# Side-chain replacements in a minibinder against 14-3-3 protein gamma-1

The target was 14-3-3 protein gamma-1 from Gnathostomata.

Target sequence: MVDREQLVQKARLAEQAERYDDMAAAMKSVTELNEALSNEERNLLSVAYKNVVGARRSSWRVISSIEQKTSADGNEKKIEMVRAYREKIEKELETVCQDVLNLLDNFLIKNCGETQHESKVFYLKMKGDYYRYLAEVATGEKRAAVVESSEKSYSEAHEISKEHMQPTHPIRLGLALNYSVFYYEIQNAPEQACHLAKTAFDDAIAELDTLNEDSYKDSTLIMQLLRDNLTLWTSDQQDDEGGEGNN

Starting binder sequence: LREEIKEHFRQIVKFVDDEDRALGYAVFWLKRNGYNQYLKPGADSGDDAHPEFKELLIEIFREVL

Structure prediction before any mutation:
Amino acid sequence: MVDREQLVQKARLAEQAERYDDMAAAMKSVTELNEALSNEERNLLSVAYKNVVGARRSSWRVISSIEQKTSADGNEKKIEMVRAYREKIEKELETVCQDVLNLLDNFLIKNCGETQHESKVFYLKMKGDYYRYLAEVATGEKRAAVVESSEKSYSEAHEISKEHMQPTHPIRLGLALNYSVFYYEIQNAPEQACHLAKTAFDDAIAELDTLNEDSYKDSTLIMQLLRDNLTLWTSDQQDDEGGEGNN
Amino acid sequence: LREEIKEHFRQIVKFVDDEDRALGYAVFWLKRNGYNQYLKPGADSGDDAHPEFKELLIEIFREVL
Repeated sequence: MVDREQLVQKARLAEQAERYDDMAAAMKSVTELNEALSNEERNLLSVAYKNVVGARRSSWRVISSIEQKTSADGNEKKIEMVRAYREKIEKELETVCQDVLNLLDNFLIKNCGETQHESKVFYLKMKGDYYRYLAEVATGEKRAAVVESSEKSYSEAHEISKEHMQPTHPIRLGLALNYSVFYYEIQNAPEQACHLAKTAFDDAIAELDTLNEDSYKDSTLIMQLLRDNLTLWTSDQQDDEGGEGNN
Repeated sequence: LREEIKEHFRQIVKFVDDEDRALGYAVFWLKRNGYNQYLKPGADSGDDAHPEFKELLIEIFREVL
């Protein structure tokens, strides 16, 4: 039996070695011990799975781009090979996402106490993120289901964060960043995306005196990313007049 | 310049889960910091780096992952 400290140390070594599958397996085992994660352990879990799923998302985009170009060529054997490989990557991505969602539902969110608002927002945001990754590759009714689940998780996190966290808190700002991206990229709802990002930015600006010495760099960085998205998304919306440039 | 961009990417990988968006943020960073010579003529948004510089940005981003 490997104890908790050994699993966490294995995760730290795996990160240094850039072995993110090992890192995720170790932190999955820590999570399954059914004890609350420390901030370090929560970060290790998040980093591990972000890298594991990130590799699949990146591969999926490469193969999907090739698939679109190959569809124009009419080479039936190549079209089928590319489609099959995309589907293989999709299954790997779905497995990773389901692992994370199971950890969130059965351990992490389930075990959040009534007053653990920051942790609950973090885990609900993460749940929204992994349903969003499923939505990136899904079609039809399957897509509609994971989109609904993503939105529900983000919305609950959003409400808790507004009630219990300062507008300058990095987790609240990071939630706003990803929730607004969900509206823009998944829901094709640019007005809702811009409104959410602008509100989060403006609320943080109004309370800059709440910046924490330990996290002000993180908070100001995320605020800048919200602003960058607004700039990009506003220029995309101006093609009615032919005014300012695209993107 | 390379080390400044690399430090910027190190900071964003904590919060950004998308390589394409991270590259777009790097273009905004270049614009804010007066490095317009690396952007396409008339560029004013995210993914408008010159192709050769975009490859450098991708290389740098992958070094910090």

All structures and changes in binding described here were computed, and none was measured.

## Trial 1: Phe61→Tyr

Phe61→Tyr in the binder gave a predicted gain over the starting sequence and became the working design. Neither ring, in helix 3, made lasting contact with the target, so the interface did not explain the gain.

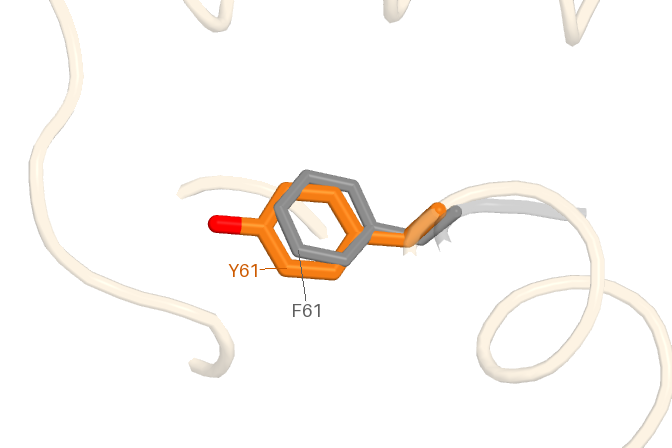
Phe61→Tyr, with the old side chain gray and the new one orange; target residues, blue in close-ups, are too distant to appear. The close-ups each come from a single predicted structure, whose polar contacts are dashed; some don't hold up in repeat predictions, and the text doesn't count them.

## Trial 2: Asp18→Glu/Phe28→Ile

Asp18→Glu/Phe28→Ile was predicted to impair binding severely and was dropped. In a binder loop, Asp18 had formed salt bridges with target Arg57 and Arg61; the longer glutamate kept only the latter. In helix 2, Ile28 lay against target Asp228, Thr231 and Leu232, as phenylalanine had. Binder Leu65 also lost its backbone hydrogen bond to target Tyr20. Either replacement could have been responsible.

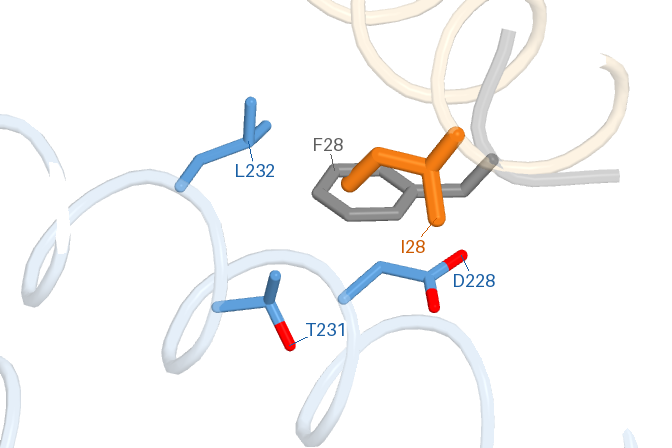
Phe28→Ile beside target Asp228, Thr231 and Leu232.

## Trial 3: Asp44→Leu/Ser45→Arg

Predicted affinity was higher with Asp44→Leu/Ser45→Arg, and both loop replacements were carried forward. Asp44 had rested on target Leu232, whereas leucine only grazed Thr231, Leu232 and Ser235. Serine had lacked a regular partner, but Arg45 reached target Asp236 to form a salt bridge, a plausible source of the gain.

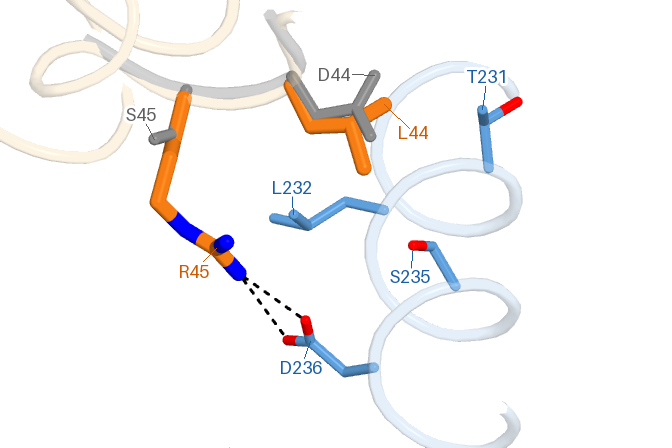
Asp44→Leu/Ser45→Arg with target Thr231, Leu232, Ser235 and Asp236.

## Trial 4: Arg45→Gly

Arg45→Gly produced a predicted loss, so arginine stayed. The salt bridge to target Asp236 disappeared. Elsewhere, binder Asp20 paired with target Arg61, while binder Asp18 approached the like charges of target Glu136 and Glu185. The result suggested that the Arg45 bridge contributed, although glycine may also have loosened the loop.

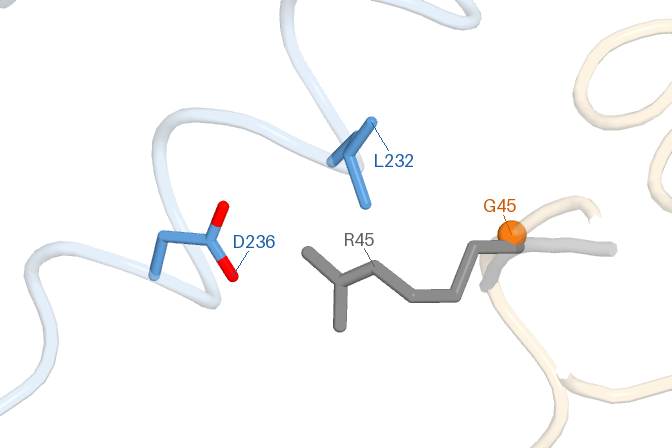
Arg45→Gly near target Leu232 and Asp236.

## Trial 5: Asp17→Ala/Tyr25→Arg

Asp17→Ala/Tyr25→Arg was predicted to destabilize the complex greatly and was discarded. The variant could not be placed reliably, leaving its contacts unknown. The binder's loop residue Asp17 had formed a salt bridge with target Arg132 and a hydrogen bond with Tyr133. Tyr25, in binder helix 2, had covered target Leu225 and Asp228 and hydrogen-bonded to Asn229. Disrupting either site might have been enough.

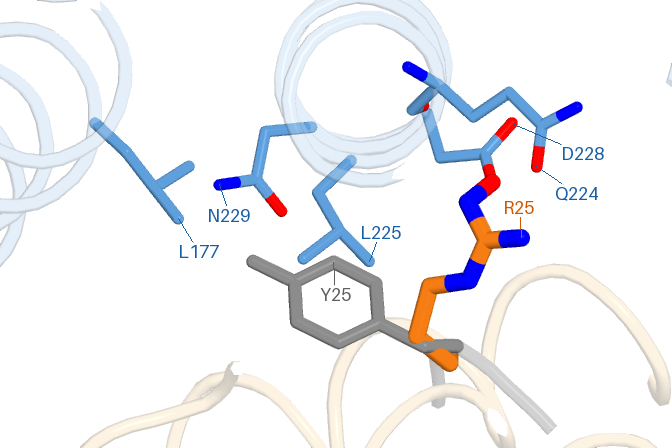
Tyr25→Arg with target Leu177, Gln224, Leu225, Asp228 and Asn229.

## Trial 6: Arg45→Met

With Arg45→Met, the design was predicted to bind far worse, and arginine was again retained. No dependable arrangement of the complex emerged. Uncharged methionine could not replace the salt bridge to target Asp236, but that did not explain why it fared worse than glycine.

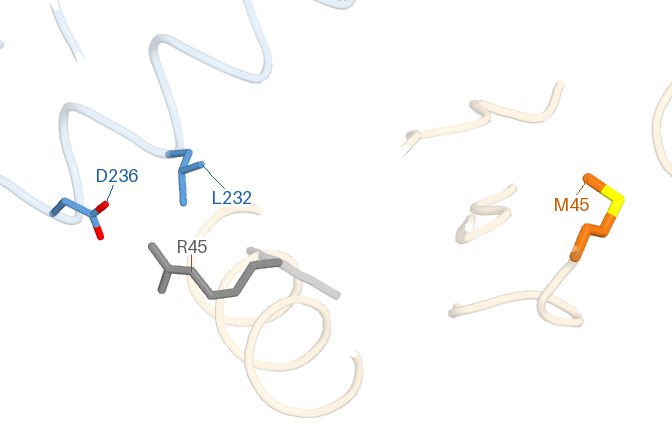
Arg45→Met, laid onto the working design's pose, near target Leu232 and Asp236.

## Trial 7: His8→Phe/Gln11→Phe

His8→Phe/Gln11→Phe left predicted affinity essentially unchanged and was not adopted. Both original residues, in helix 1, had only brushed target Leu221. Phe8 did likewise, while Phe11 settled against target Lys217, Asp218 and Leu221. Extra aromatic contact with this partly charged patch brought no evident benefit.

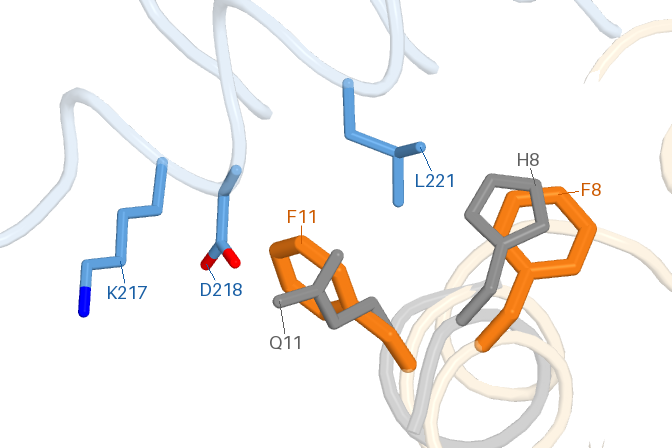
His8→Phe/Gln11→Phe beside target Lys217, Asp218 and Leu221.

## Trial 8: Tyr25→His/Leu44→Lys

Tyr25→His/Leu44→Lys was predicted to bind about as well as the working design, which was kept. His25 preserved contact with target Leu225 and Asp228 and the hydrogen bond to Asn229, adding another to Asp228. Lys44 engaged the target more closely than leucine, hydrogen-bonding to Ser235 and pairing with Asp239. Binder Val16 exchanged its backbone hydrogen bond to target Lys50 for contact with Leu225. These changes may have offset one another.

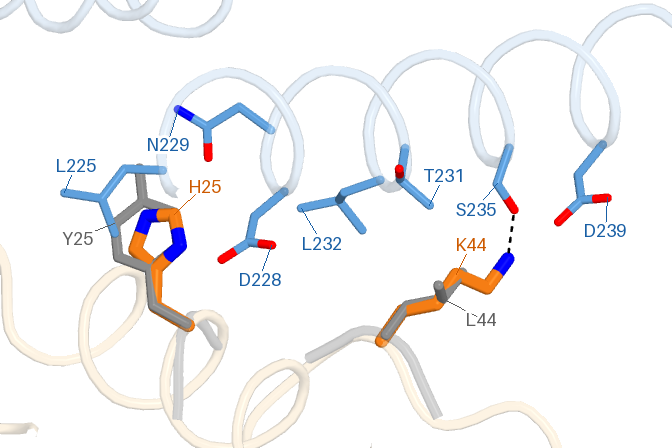
Tyr25→His/Leu44→Lys with target residues including Leu225, Asp228, Asn229, Ser235 and Asp239.

## Trial 9: Glu19→Leu/Phe28→Leu

Glu19→Leu/Phe28→Leu, both in helix 2, lowered predicted affinity and was set aside. Position 19 had no persistent target partner before or after. Leu28 still met target Asp228 but no longer reached Thr231 or Leu232. Reduced coverage was a likely cause, although an effect of Leu19 could not be excluded.

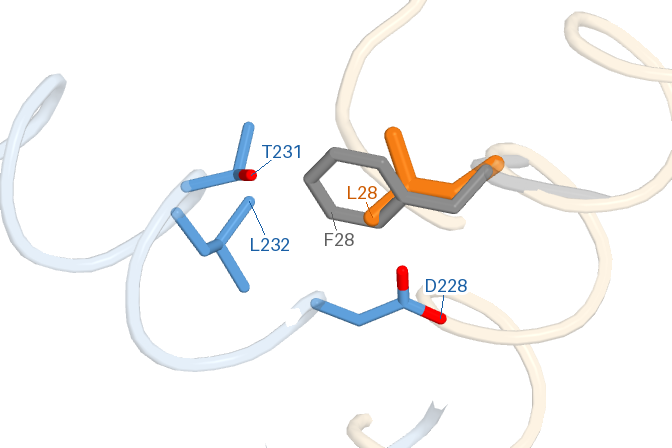
Phe28→Leu beside target Asp228, Thr231 and Leu232.

## Trial 10: Tyr25→His/Leu56→Glu

Tyr25→His/Leu56→Glu made no appreciable difference to predicted binding and was not kept. His25 again hydrogen-bonded to target Asp228 and Asn229, and position 56, in helix 3, remained outside the interface. Binder Val16 lost its bond to target Lys50, and binder Asp18 its bridge to target Arg57. Histidine thus appeared tolerable at position 25.

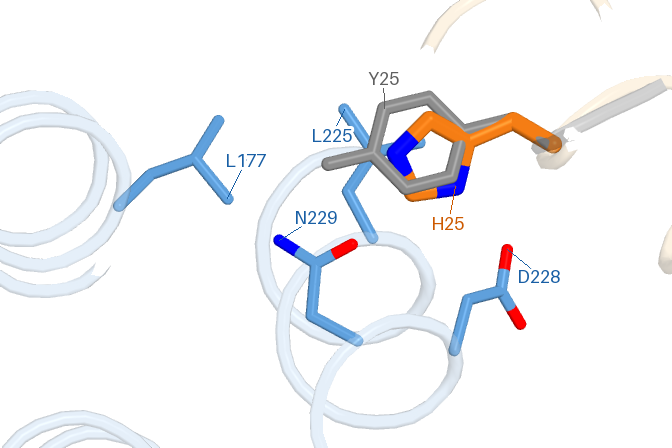
Tyr25→His with target Leu177, Leu225, Asp228 and Asn229.

## Trial 11: Tyr25→Leu/Arg32→Tyr

Tyr25→Leu/Arg32→Tyr caused a large predicted loss and was rejected. The binder's placement was too uncertain to assign contacts. Leucine could not reproduce the tyrosine's hydrogen bond to target Asn229, and Tyr32 lacked the charge that had linked helix 2 to target Asp228. Their separate effects were unresolved.

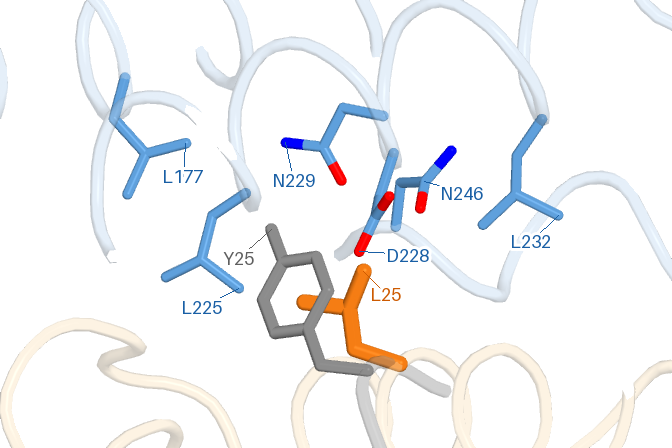
Tyr25→Leu with target residues including Leu225, Asp228 and Asn229.

## Trial 12: His8→Ile/Phe53→Met

His8→Ile/Phe53→Met was predicted to improve binding, and both replacements entered the working design. Like histidine, Ile8 only skimmed target Leu221, and neither residue at position 53, in helix 3, engaged the target consistently. Binder Arg21 no longer lay near the like charge of target Arg57, possibly easing repulsion, but the direct contacts offered no explanation.

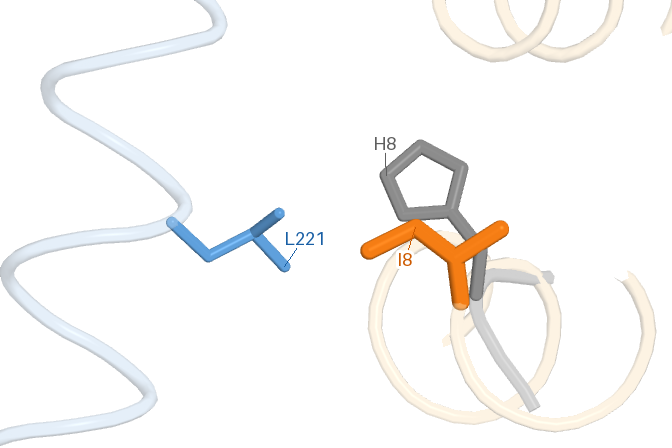
His8→Ile beside target Leu221.

## Trial 13: Asp18→Trp

Predicted affinity was lower with Asp18→Trp, so aspartate remained. Tryptophan leaned against target Ser58 and Arg61 but gave up the salt bridge to Arg61. This basic patch seemed better served by a small acid than by a bulky ring.

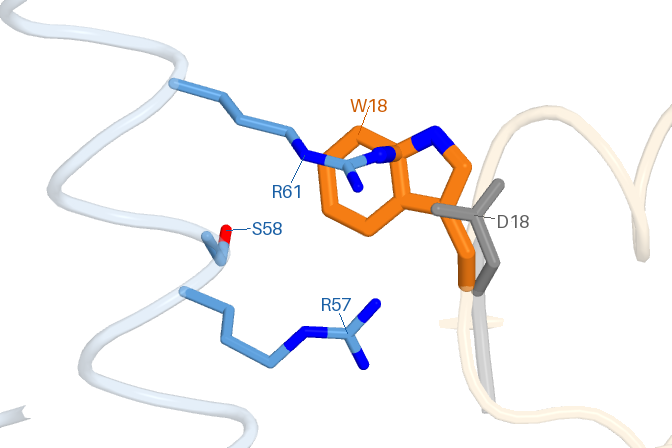
Asp18→Trp near target Arg57, Ser58 and Arg61.

## Trial 14: Tyr25→Trp

Tyr25→Trp was predicted to impair binding sharply and was not retained. Tryptophan kept tyrosine's partners, including the hydrogen bond to target Asn229, and also reached Leu177. However, binder Val16 lost its bond to target Lys50, and binder Arg21 again neared target Arg57. Because the histidine variants had lost the same bond without a net penalty, the larger ring's bulk seemed the likelier problem.

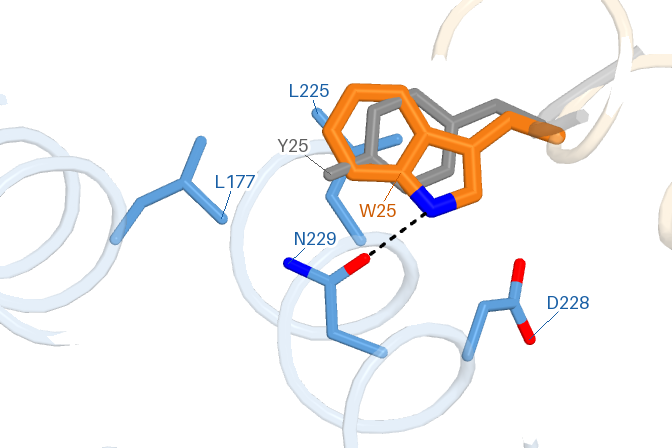
Tyr25→Trp with target Leu177, Leu225, Asp228 and Asn229.

## Trial 15: Ile8→Arg/Phe28→Val

Ile8→Arg/Phe28→Val was predicted to destabilize the complex, and the working design stood. Arg8 gained a hydrogen bond to target Gln224, but Val28 lost target Thr231 and touched only Asp228. Binder Asp18 and Arg21 also approached like charges on the target. Removing the Phe28 ring may have been costly, though its effect was not isolated.

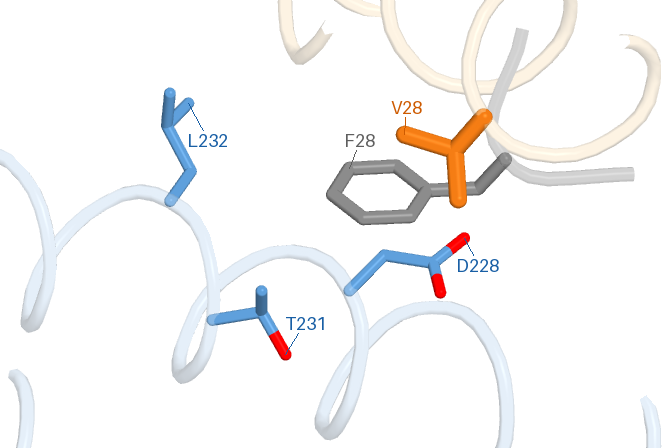
Phe28→Val beside target Asp228, Thr231 and Leu232.

## Trial 16: Val13→Asp/Asp17→Tyr

Val13→Asp/Asp17→Tyr gave a steep predicted loss and was discarded. The binder shifted on the target. Asp13, in helix 1, touched target Lys50, but the backbone hydrogen bonds from binder positions 13 and 16 to that lysine were gone. Tyr17 lay against target Leu177, abandoning aspartate's bonds to Arg57, Arg132 and Tyr133. Together, the replacements probably dislodged a polar anchor.

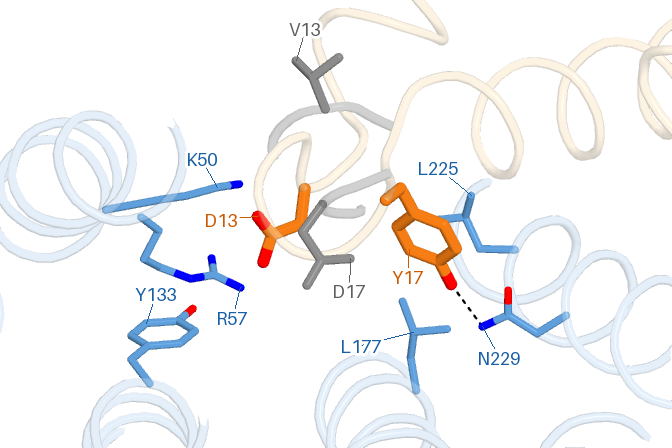
Val13→Asp/Asp17→Tyr, with the old binder laid onto the new pose, near target residues including Lys50, Arg57, Tyr133 and Leu177.

## The final design and what the predictions favored

The best design carried His8→Ile/Asp44→Leu/Ser45→Arg/Phe53→Met/Phe61→Tyr. It was predicted to bind far better than the starting sequence, and its interface was modelled with confidence.

Final binder sequence: LREEIKEIFRQIVKFVDDEDRALGYAVFWLKRNGYNQYLKPGALRGDDAHPEMKELLIEIYREVL

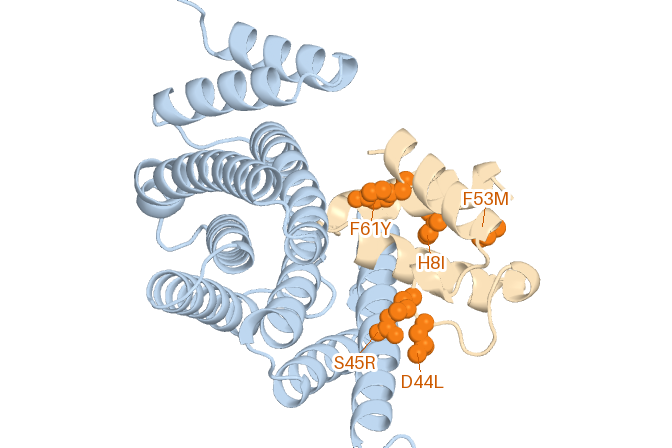
The final complex, with the target pale blue, the binder pale orange and side chains that differ from the start as orange spheres.

The predictions favored short acidic side chains at binder positions 17 and 18, facing target Arg57, Arg61, Arg132 and Tyr133, with the backbone at positions 13 and 16 bonded to target Lys50. They also favored basic residues opposite the target's acids: binder Lys14, Arg21, Arg32 and Arg45 paired with Asp218, Glu185, Asp228 and Asp236, respectively, although only Arg45 was tested alone.

Binder aromatics supplied much of the packing. Phe15, never varied, lay on target Asp218, Leu221 and Ile222. Position 25 suited a moderately sized, hydrogen-bonding ring, tyrosine or histidine, beside target Leu225 and Asn229. Phenylalanine appeared preferable at position 28, since every paired replacement that made it aliphatic fared worse.

The predictions disfavored tryptophan at binder position 18 or 25, glycine or methionine in place of Arg45, and combinations that removed Asp17. Added contact alone did not reliably raise predicted affinity; matching charge and side-chain size to each patch of the target seemed to matter more.